# Fitting a minibinder to a phage DNA-binding protein

This site poses a problem of mixed chemistry. Aromatic and aliphatic side chains that favor burial lie among charged and polar groups that need water or a partner, spread across helices and strands. The target is a DNA-binding protein, or possibly one domain of it, from an unclassified Caudoviricetes phage.

Target sequence: MSEQTPYPQNRRLADARDDILTVHEFLDWCESQDIVLATPDDRDRLVKISEDTVTLVERSFGIDSAAVEAERRAMLESLRRPA

Starting 94-residue binder: SNYLSAEQLADAVGIIFELFSEFAERKKLSKEKAQRVLIALAFLQFLTSGRKNLTEELAKEIYYNSDVQRVLKKWGVTAEEFIKEMMENYNAVN

The predicted pose of the binder on its target:
Amino acid sequence: MSEQTPYPQNRRLADARDDILTVHEFLDWCESQDIVLATPDDRDRLVKISEDTVTLVERSFGIDSAAVEAERRAMLESLRRPA
Amino acid sequence: SNYLSAEQLADAVGIIFELFSEFAERKKLSKEKAQRVLIALAFLQFLTSGRKNLTEELAKEIYYNSDVQRVLKKWGVTAEEFIKEMMENYNAVN
């Protein structure tokens, strides 16, 4: 294994996986109670969240989905070898 | 007018906390898991509030909302812990 810095965003995601699943279970339970997340629009109305729920929940745990994806691409690039 | 006031945000957090407290009891979640998820849900509500900036003052205002504080005390989250964790989550994604 190289001495390179580990992939910290992917580690944080892995560490939070069970808690993230719990949030998704809770949000599903809320939906079964006819309660949904809402955000204000330009007219001060509440509208259903249009943002990707997976990304939103990851951010709620301090995890940046774009950084996770960038780390995964770097990991894949590090595995490529000259033919 | 296109984002929640601090009072509206704190009230919204109180509502989701009461719902989660019921859910956590039904699912018999550990105290530690419930604490972590409560903090994440407060930050989730901030992320959906239309506000772009979180300050320690706003995090404190959320904590001391009567419904929020009741749930956080029930599950053992102190003001210091709540404010610290909210700011850490905010800094991690900004």
């Amino acid at each position: 294994m190289s001495e390179q810095t580990p992939y910290p965003q992917n580690r944080r995601l892995a560490d939070a996986r069970d808690d993230i699943l719990t949030v998704h279970e809770f949000l599903d339970w809320c939906e079964s109670q006819d309660i949904v997340l809402a955000t204000p629009d330009d007219r001060d109305r509440l509208v259903k969240i249009s943002e990707d729920t997976v990304t939103l929940v990851e951010r709620s745990f301090g995890i940046d989905s774009a950084a996770v994806e960038a780390e995964r691409r770097a990991m894949l690039e590090s595995l490529r070898r000259p033919a | 007018s296109n984002y929640l006031s601090a009072e509206q945000l704190a009230d919204a957090v109180g509502i989701i906390f009461e719902l989660f407290s019921e859910f956590a009891e039904r699912k018999k979640l550990s105290k530690e898991k419930a604490q972590r998820v409560l903090i994440a849900l407060a930050f989730l509500q901030f992320l959906t509030s239309g506000r772009k900036n979180l300050t320690e003052e706003l995090a404190k205002e959320i904590y001391y909302n009567s419904d929020v504080q009741r749930v956080l005390k029930k599950w053992g989250v102190t003001a210091e812990e709540f404010i610290k964790e909210m700011m850490e989550n905010y800094n991690a994604v900004n």

Every structure and outcome here comes from computational prediction, and none is measured. Substitutions are always in the binder, and each design is compared with the working design, the best so far.

## The second helix and the N-terminal region

Problem: Can you tell whether Ser5 to Tyr, Thr48 to Ile and Asn89 to Thr damage the interface?

Solution: They do not; predicted binding improves, and this becomes the working design. In the second helix, Ile48 keeps target Leu56 but leaves Ile49. In the fifth, Thr89 keeps target Phe61 but loses Gly62 and a hydrogen bond to the Ser60 backbone. Tyr5 has no stable partner. Isoleucine may suit a leucine neighbor better than threonine, but these thinner contacts do not explain the gain.

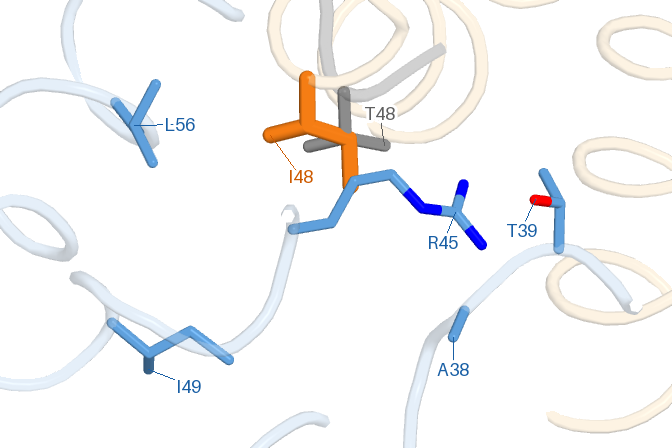
Thr48 to Ile near target Ile49 and Leu56, with the old side chain gray, the new one orange and target residues blue. In every panel, a dashed line is a polar contact in that particular model; the text counts only contacts that most of the models share.

Problem: Are Gln8 to Glu, Phe17 to Leu and Gln45 to Ala tolerated without loss of affinity?

Solution: Yes, predicted affinity is about unchanged, and the working design stays. Gln8, in a loop, only grazes target Thr39, and none of the new residues holds a contact, so little seems to be at stake.

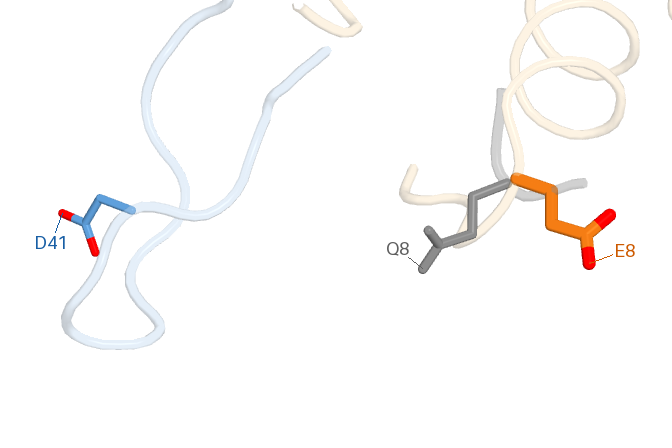
Gln8 to Glu near target Asp41.

Problem: Is binding worse or better with Asn2 to Asp, Leu4 to Val and Ile16 to Lys?

Solution: Neither, by prediction, so these are set aside. Val4 loses target Thr39, while Lys16, in the first helix, trades target Phe26 and Leu37 for Ile35. The binder shifts and its Leu19 reaches target Cys30, which may compensate.

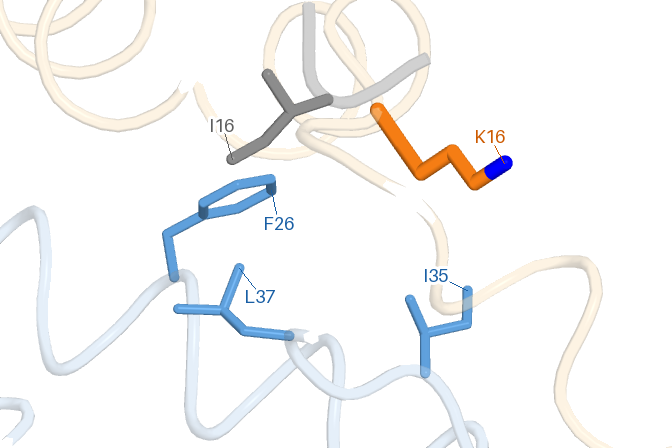
Ile16 to Lys with target Phe26, Ile35 and Leu37.

Problem: Do Ile16 to Val, Leu44 to Ser and Leu47 to Met damage the interface?

Solution: No, binding likely holds, and the working design stands. Val16 retains target Phe26 and Leu37. Ser44 exchanges packing against target Leu56 for a hydrogen bond to Ser60, while flexible Met47 covers Leu56, Arg59 and Ser60. The trade appears even.

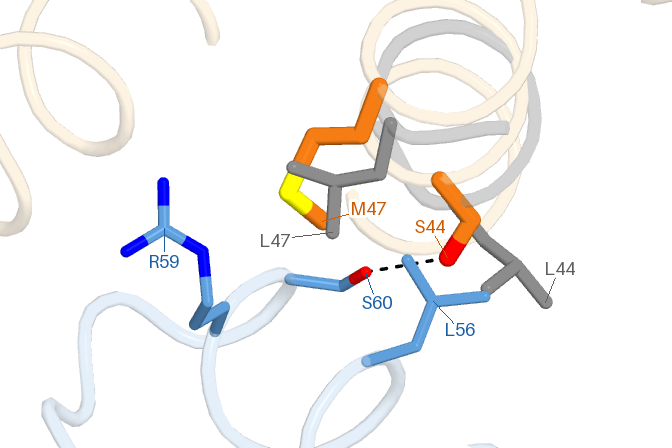
Leu44 to Ser and Leu47 to Met with target Leu56, Arg59 and Ser60.

Problem: Can the binder take Gln8 to Trp, Leu41 to Lys and Leu47 to Val without losing affinity?

Solution: No, predicted affinity falls, and the design is dropped. Lys41 brings a charge against the hydrophobic target residues Val23 and Phe26, where leucine met Phe26. Shorter Val47 hardly reaches target Leu56 and Arg59, and Trp8 finds no partner. Either the charge or the weaker packing could be responsible.

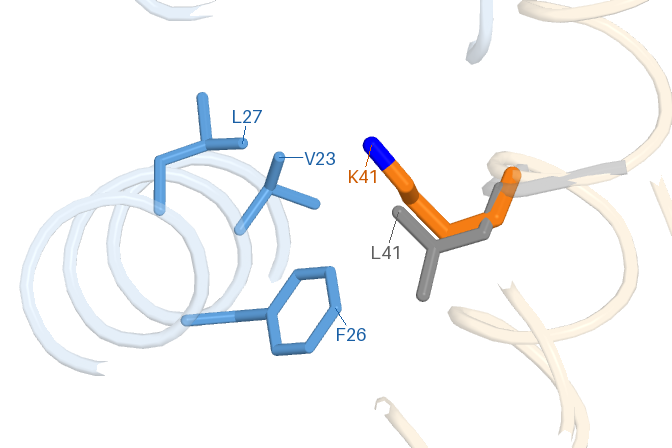
Leu41 to Lys with target Val23, Phe26 and Leu27.

Problem: Is binding worse or better with Asn2 to Arg, Leu41 to Ile and Ile48 to Phe?

Solution: Predicted binding is about the same, so nothing is adopted. Ile41 preserves a nonpolar contact with target Phe26, and Phe48 adds target Ile49 to Leu56. In a shifted pose, Arg2 pairs with the backbone of target Asp34 and Val36, bonds that need no particular side chain.

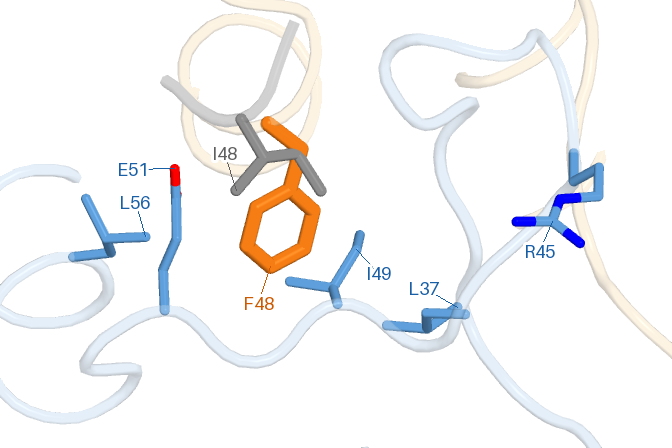
Ile48 to Phe with target Leu37, Ile49 and Leu56.

Problem: Would Gln8 to Ile, Ala59 to Ile and Glu88 to Asp harm the interface?

Solution: No, binding likely holds, and the working design remains. Ile8 gains a nonpolar contact with target Pro40, but binder Ile48 loses target Leu56. Binder positions 59 and 88, in the third and fifth helices, have no lasting contacts before or after.

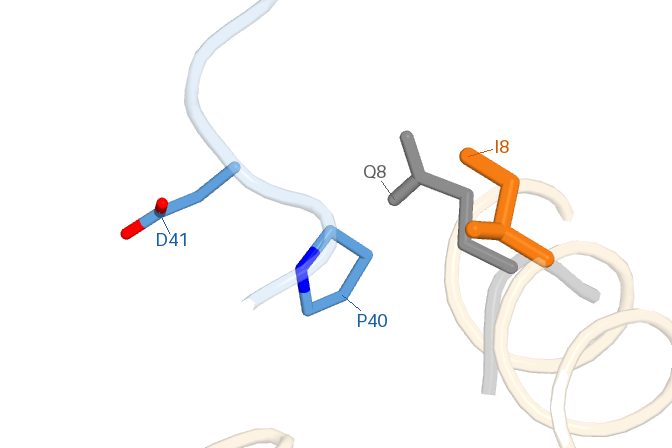
Gln8 to Ile with target Pro40 and Asp41.

## The surface around target Leu56 to Asp64

Problem: Are Ser1 to Met and Leu44 to Met tolerated?

Solution: Yes, with no real change in predicted affinity, and neither is kept. Met44 lies against target Leu56 as leucine does, consistent with their similar size and nonpolar character. Position 1 stays unengaged.

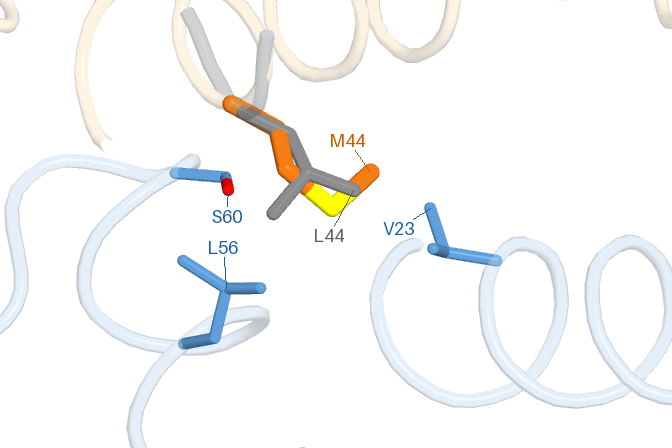
Leu44 to Met with target Val23, Leu56 and Ser60.

Problem: Is binding worse or better with Ala40 to Gln and Leu44 to Thr?

Solution: Neither, in the model, so the working design continues. Ala40, in the second helix, touches target Ser60 and Phe61; glutamine keeps only Phe61. Thr44 offers a methyl group and a hydroxyl, packing against target Leu56 and hydrogen bonding to Ser60, which may offset contacts lost elsewhere.

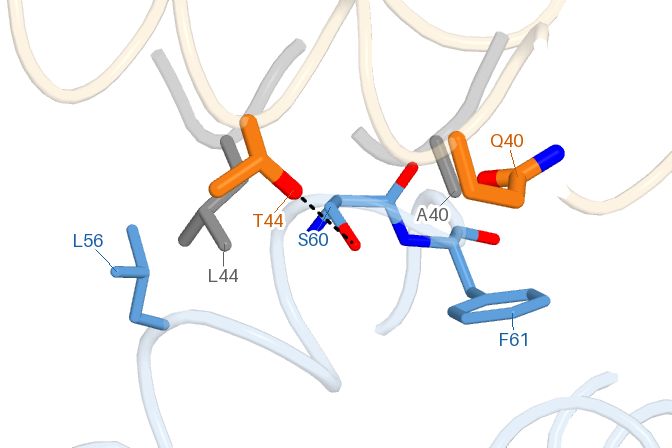
Ala40 to Gln and Leu44 to Thr with target Leu56, Ser60 and Phe61.

Problem: Do Ala92 to Asn and Val93 to Leu damage the interface?

Solution: No, binding likely holds, though neither is carried forward. At the binder's C-terminus, Asn92 adds target Arg12 to its Gly62 contact. Leu93 extends beyond target Gly62 and Ile63 to Arg59 and Asp64. Binder Ile16 and Phe43 lose contacts, perhaps canceling any benefit.

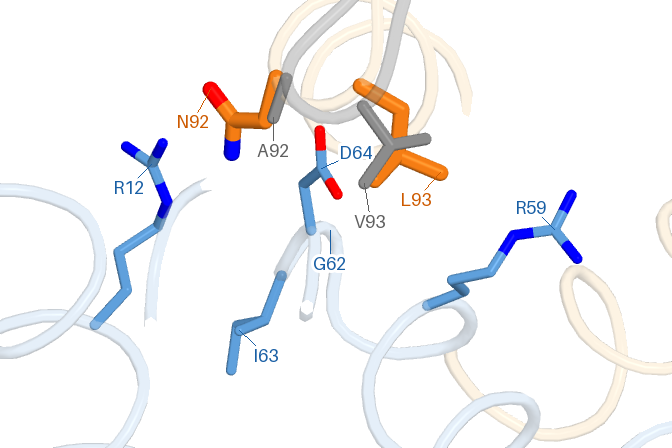
Ala92 to Asn and Val93 to Leu with target Arg12, Arg59, Gly62, Ile63 and Asp64.

Problem: Is affinity retained with Ala40 to Phe and Leu47 to Arg?

Solution: Yes, predicted affinity is about level, and the working design stays. The pose shifts, with Phe40 meeting target Ile20, Val23, Val57, Glu58 and Phe61. Arg47 moves from target Leu56 and Arg59 to Val57, and binder Leu44 and Ile48 also leave Leu56. The ring's new packing seems to replace the old without improving on it.

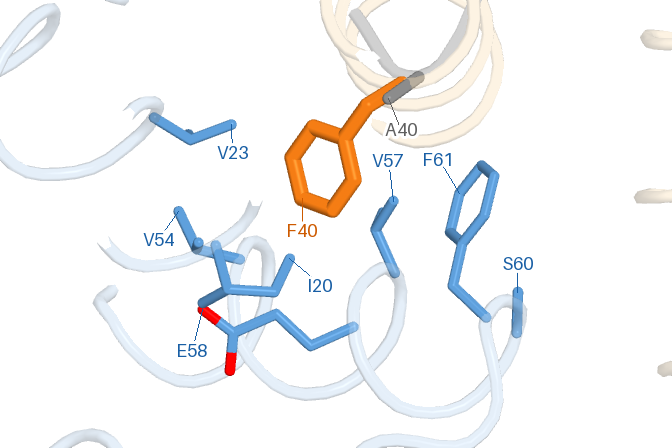
Ala40 to Phe with target Ile20, Val23, Val57, Glu58 and Phe61.

Problem: Is binding worse or better with Gln8 to Glu, Asp67 to Ser and Val93 to Ile?

Solution: Neither is predicted, and these are left behind. Ile93 retains target Gly62 and Ile63 and adds Asp64, a conservative extension. Glu8 only brushes target Arg43, and position 67, in the fourth helix, stays out of contact.

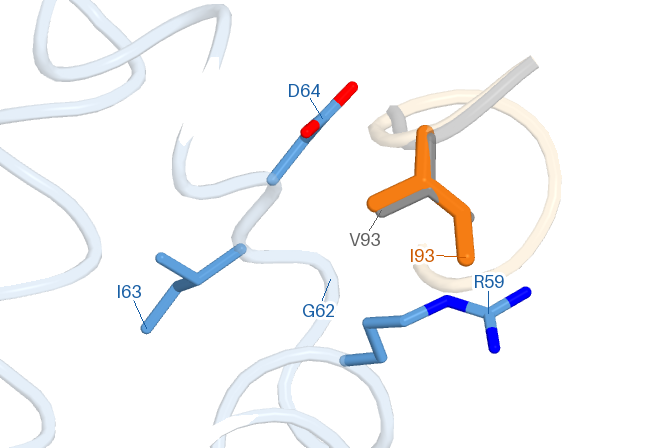
Val93 to Ile with target Gly62, Ile63 and Asp64.

## The face around target Asp19, Thr22 and Phe61

Problem: Can you tell whether Lys33 to Ser, Leu44 to Ile and Ile48 to Phe damage the interface?

Solution: Yes, binding likely suffers, and they are discarded. Lys33, in the second helix, forms a salt bridge with target Asp19 and a hydrogen bond to Thr22; serine manages only a hydrogen bond to Asp19. Ile44 moves from target Leu56 to Ser60, and Phe48 adds target Leu37, Thr39 and Val47. Since Phe48 and several residues at 44 were tolerated earlier, the lost charge pair is the leading suspect.

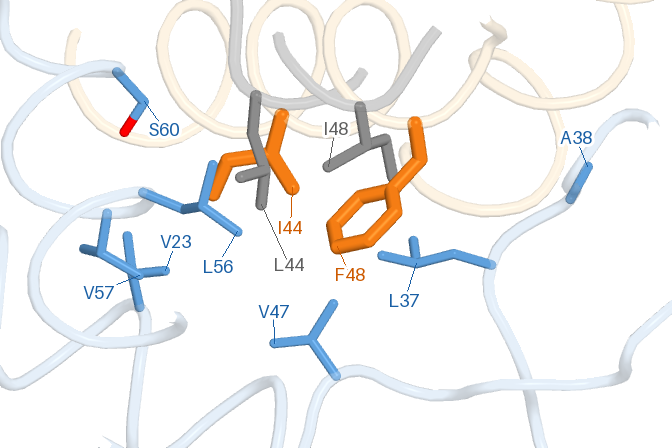
Leu44 to Ile and Ile48 to Phe with target Leu37, Val47, Leu56 and Ser60.

Problem: Are Leu4 to Ile, Ala12 to Ile and Ala40 to Leu tolerated without loss of affinity?

Solution: No, predicted affinity falls sharply, and none is kept. Leu40 leaves target Ser60 for the charged Asp19, retaining Phe61, as the pose shifts and binder Phe43, Thr89 and Ala92 lose contacts. Ile4 moves from target Thr39 to Ile35 and Val36, while Ile12, in the first helix, skims target Thr39 and Pro40. Size at 40 cannot be the whole explanation, given the result with phenylalanine.

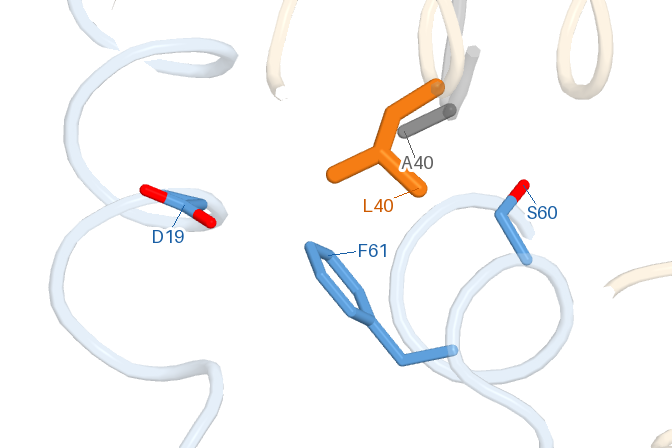
Ala40 to Leu with target Asp19, Ser60 and Phe61.

Problem: Is binding worse or better with Ala12 to Lys, Ala40 to Asp and Leu47 to His?

Solution: Predicted binding is far worse, so the working design stands. Asp40 gains hydrogen bonds to target Ser60 and the Phe61 backbone, and His47 gains one to target Arg59. These may not repay the cost of stripping water from a carboxylate beside an aromatic ring. Lys12 loses alanine's faint contact with target Thr39, and with position 12 enlarged in both large losses so far, it too is suspect.

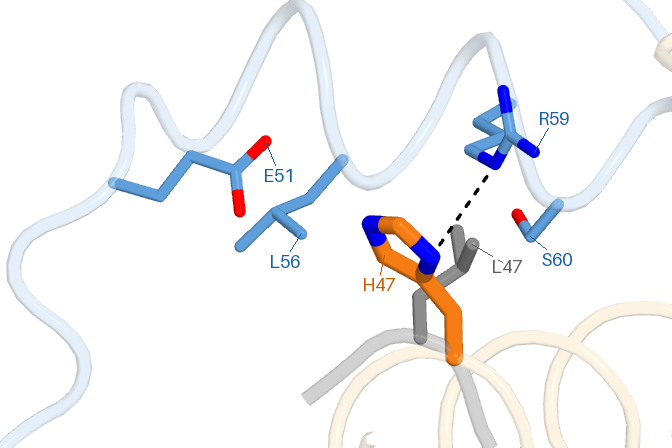
Leu47 to His with target Leu56, Arg59 and Ser60.

Problem: Do Val37 to Asp, Leu41 to His and Leu47 to Lys damage the interface?

Solution: Yes, predicted binding suffers greatly, and the design is dropped. The model cannot place this binder reliably, so its contacts are unknown. The original residues cover target Thr22, Phe26, and Leu56 with Arg59, respectively. Making all three polar or charged plausibly spoils the second helix's hydrophobic face.

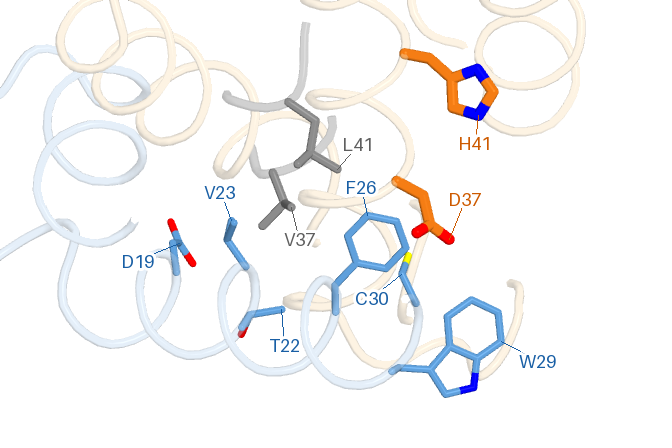
Val37 to Asp and Leu41 to His, laid onto the earlier pose, with target Asp19, Thr22, Val23 and Phe26.

## The target's aromatic patch and neighboring strand

Problem: Are Ala6 to Ser and Phe23 to Tyr tolerated without loss of affinity?

Solution: Yes, and predicted affinity even improves, making this the working design. In the first helix, Tyr23 keeps the aromatic contacts with target Phe26 and Trp29 but leaves Glu25. Ser6, in a loop, has no stable partner. Binder Ser1 and Asn2 gain hydrogen bonds to target Asp34, and Leu4 now pairs with the target's strand. This may help, although similar N-terminal bonds appear in designs that do not improve, and neither substitution is tested alone.

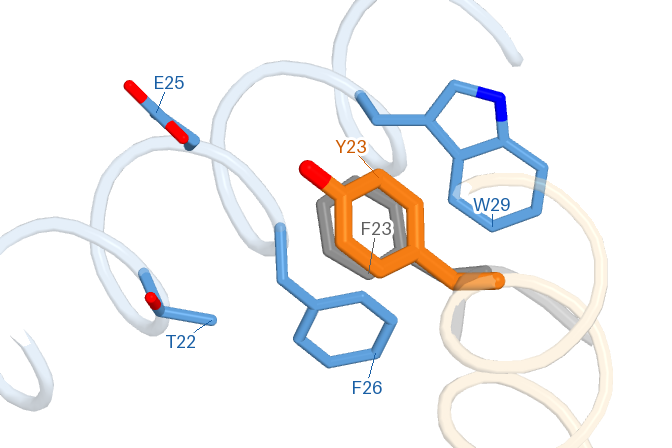
Phe23 to Tyr with target Glu25, Phe26 and Trp29.

Problem: Is binding worse or better with Leu4 to Ile, Gln45 to Trp and Val93 to Gln?

Solution: Worse, by prediction, so these are rejected. Ile4 preserves backbone bonds to target Val36 and Ala38 and packing against Ile35, but loses Leu37. Trp45 settles against that leucine, which glutamine only grazes. Gln93 swaps target Ile63 for a hydrogen bond to the Arg59 backbone. Lost nonpolar packing at 4 or 93 may be the cost.

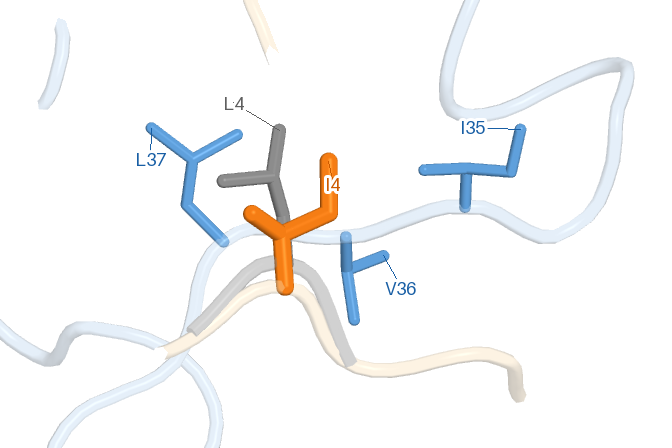
Leu4 to Ile with target Ile35, Val36 and Leu37.

Problem: Would Leu4 to Phe, Leu19 to Trp and Ala92 to Asn harm the interface?

Solution: No, binding likely holds, and the working design stays. Phe4 keeps target Ile35 and Leu37 and reaches Cys30, but loses backbone pairing with Ala38. Trp19 adds target Trp29 and Gln33 to Phe26 and Ile35, and Asn92 again reaches target Arg12. There appears to be room for larger rings, without a net benefit.

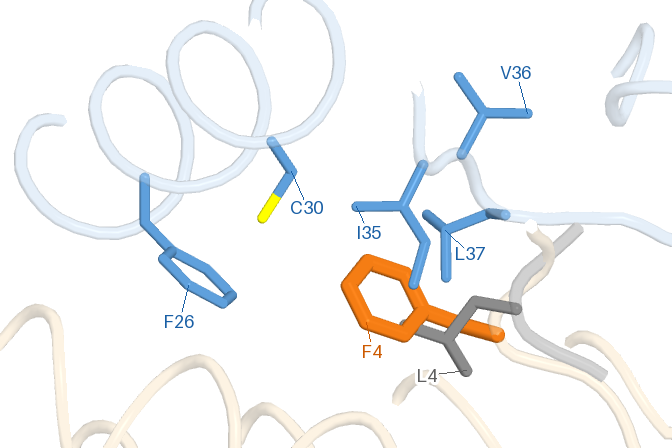
Leu4 to Phe with target Cys30, Ile35, Val36 and Leu37.

## What the target asks of a binder

The best design overall carries Ser5 to Tyr, Ala6 to Ser, Phe23 to Tyr, Thr48 to Ile and Asn89 to Thr. Its interface is modelled confidently, and its predicted binding is far better than the start's.

Final sequence: SNYLYSEQLADAVGIIFELFSEYAERKKLSKEKAQRVLIALAFLQFLISGRKNLTEELAKEIYYNSDVQRVLKKWGVTAEEFIKEMMETYNAVN

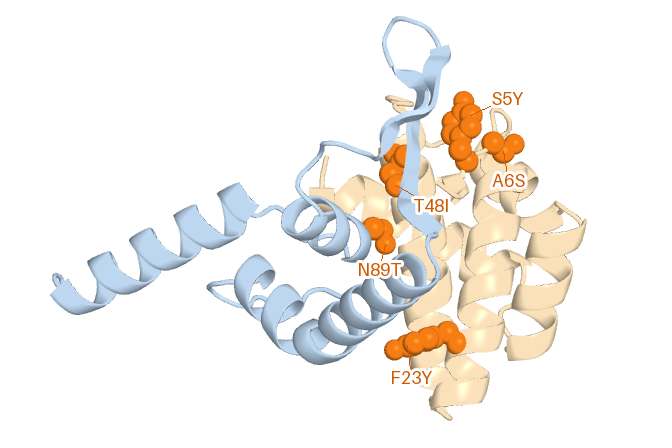
The final complex, with the target pale blue, the binder pale orange and side chains that differ from the start as orange spheres.

The predictions favor a hydrophobic core around target Phe26, supplied by binder Ile16, Leu19, Phe20, Tyr23 and Leu41, with the aromatic ring at 23 also meeting target Trp29. Beside it, binder Lys33 and Arg36 provide positive charges for target Asp19, and Val37 covers target Thr22 and Val23.

Along the target helix from Leu56 to Phe61, they favor keeping binder Ala40, Phe43, Leu44 and Leu47, although 44 also accepts small hydroxyl side chains. Binder Ile48 meets target Leu37 and Ile49, and an aliphatic residue at 93 covers target Ile63. The binder's N-terminus pairs with the target backbone from Asp34 to Ala38, with Leu4 against target Ile35 and Leu37, and Tyr5 against Pro40 and Leu46.

Because substitutions come in groups, the cautions are inferences. The predictions disfavor designs with charge at binder positions 37, 40 or 41, a shortened, neutral residue at 33, isoleucine at 4, leucine at 40 or a larger residue at 12. They also give little reason to add bulk or hydrogen bonds at the expense of existing nonpolar packing.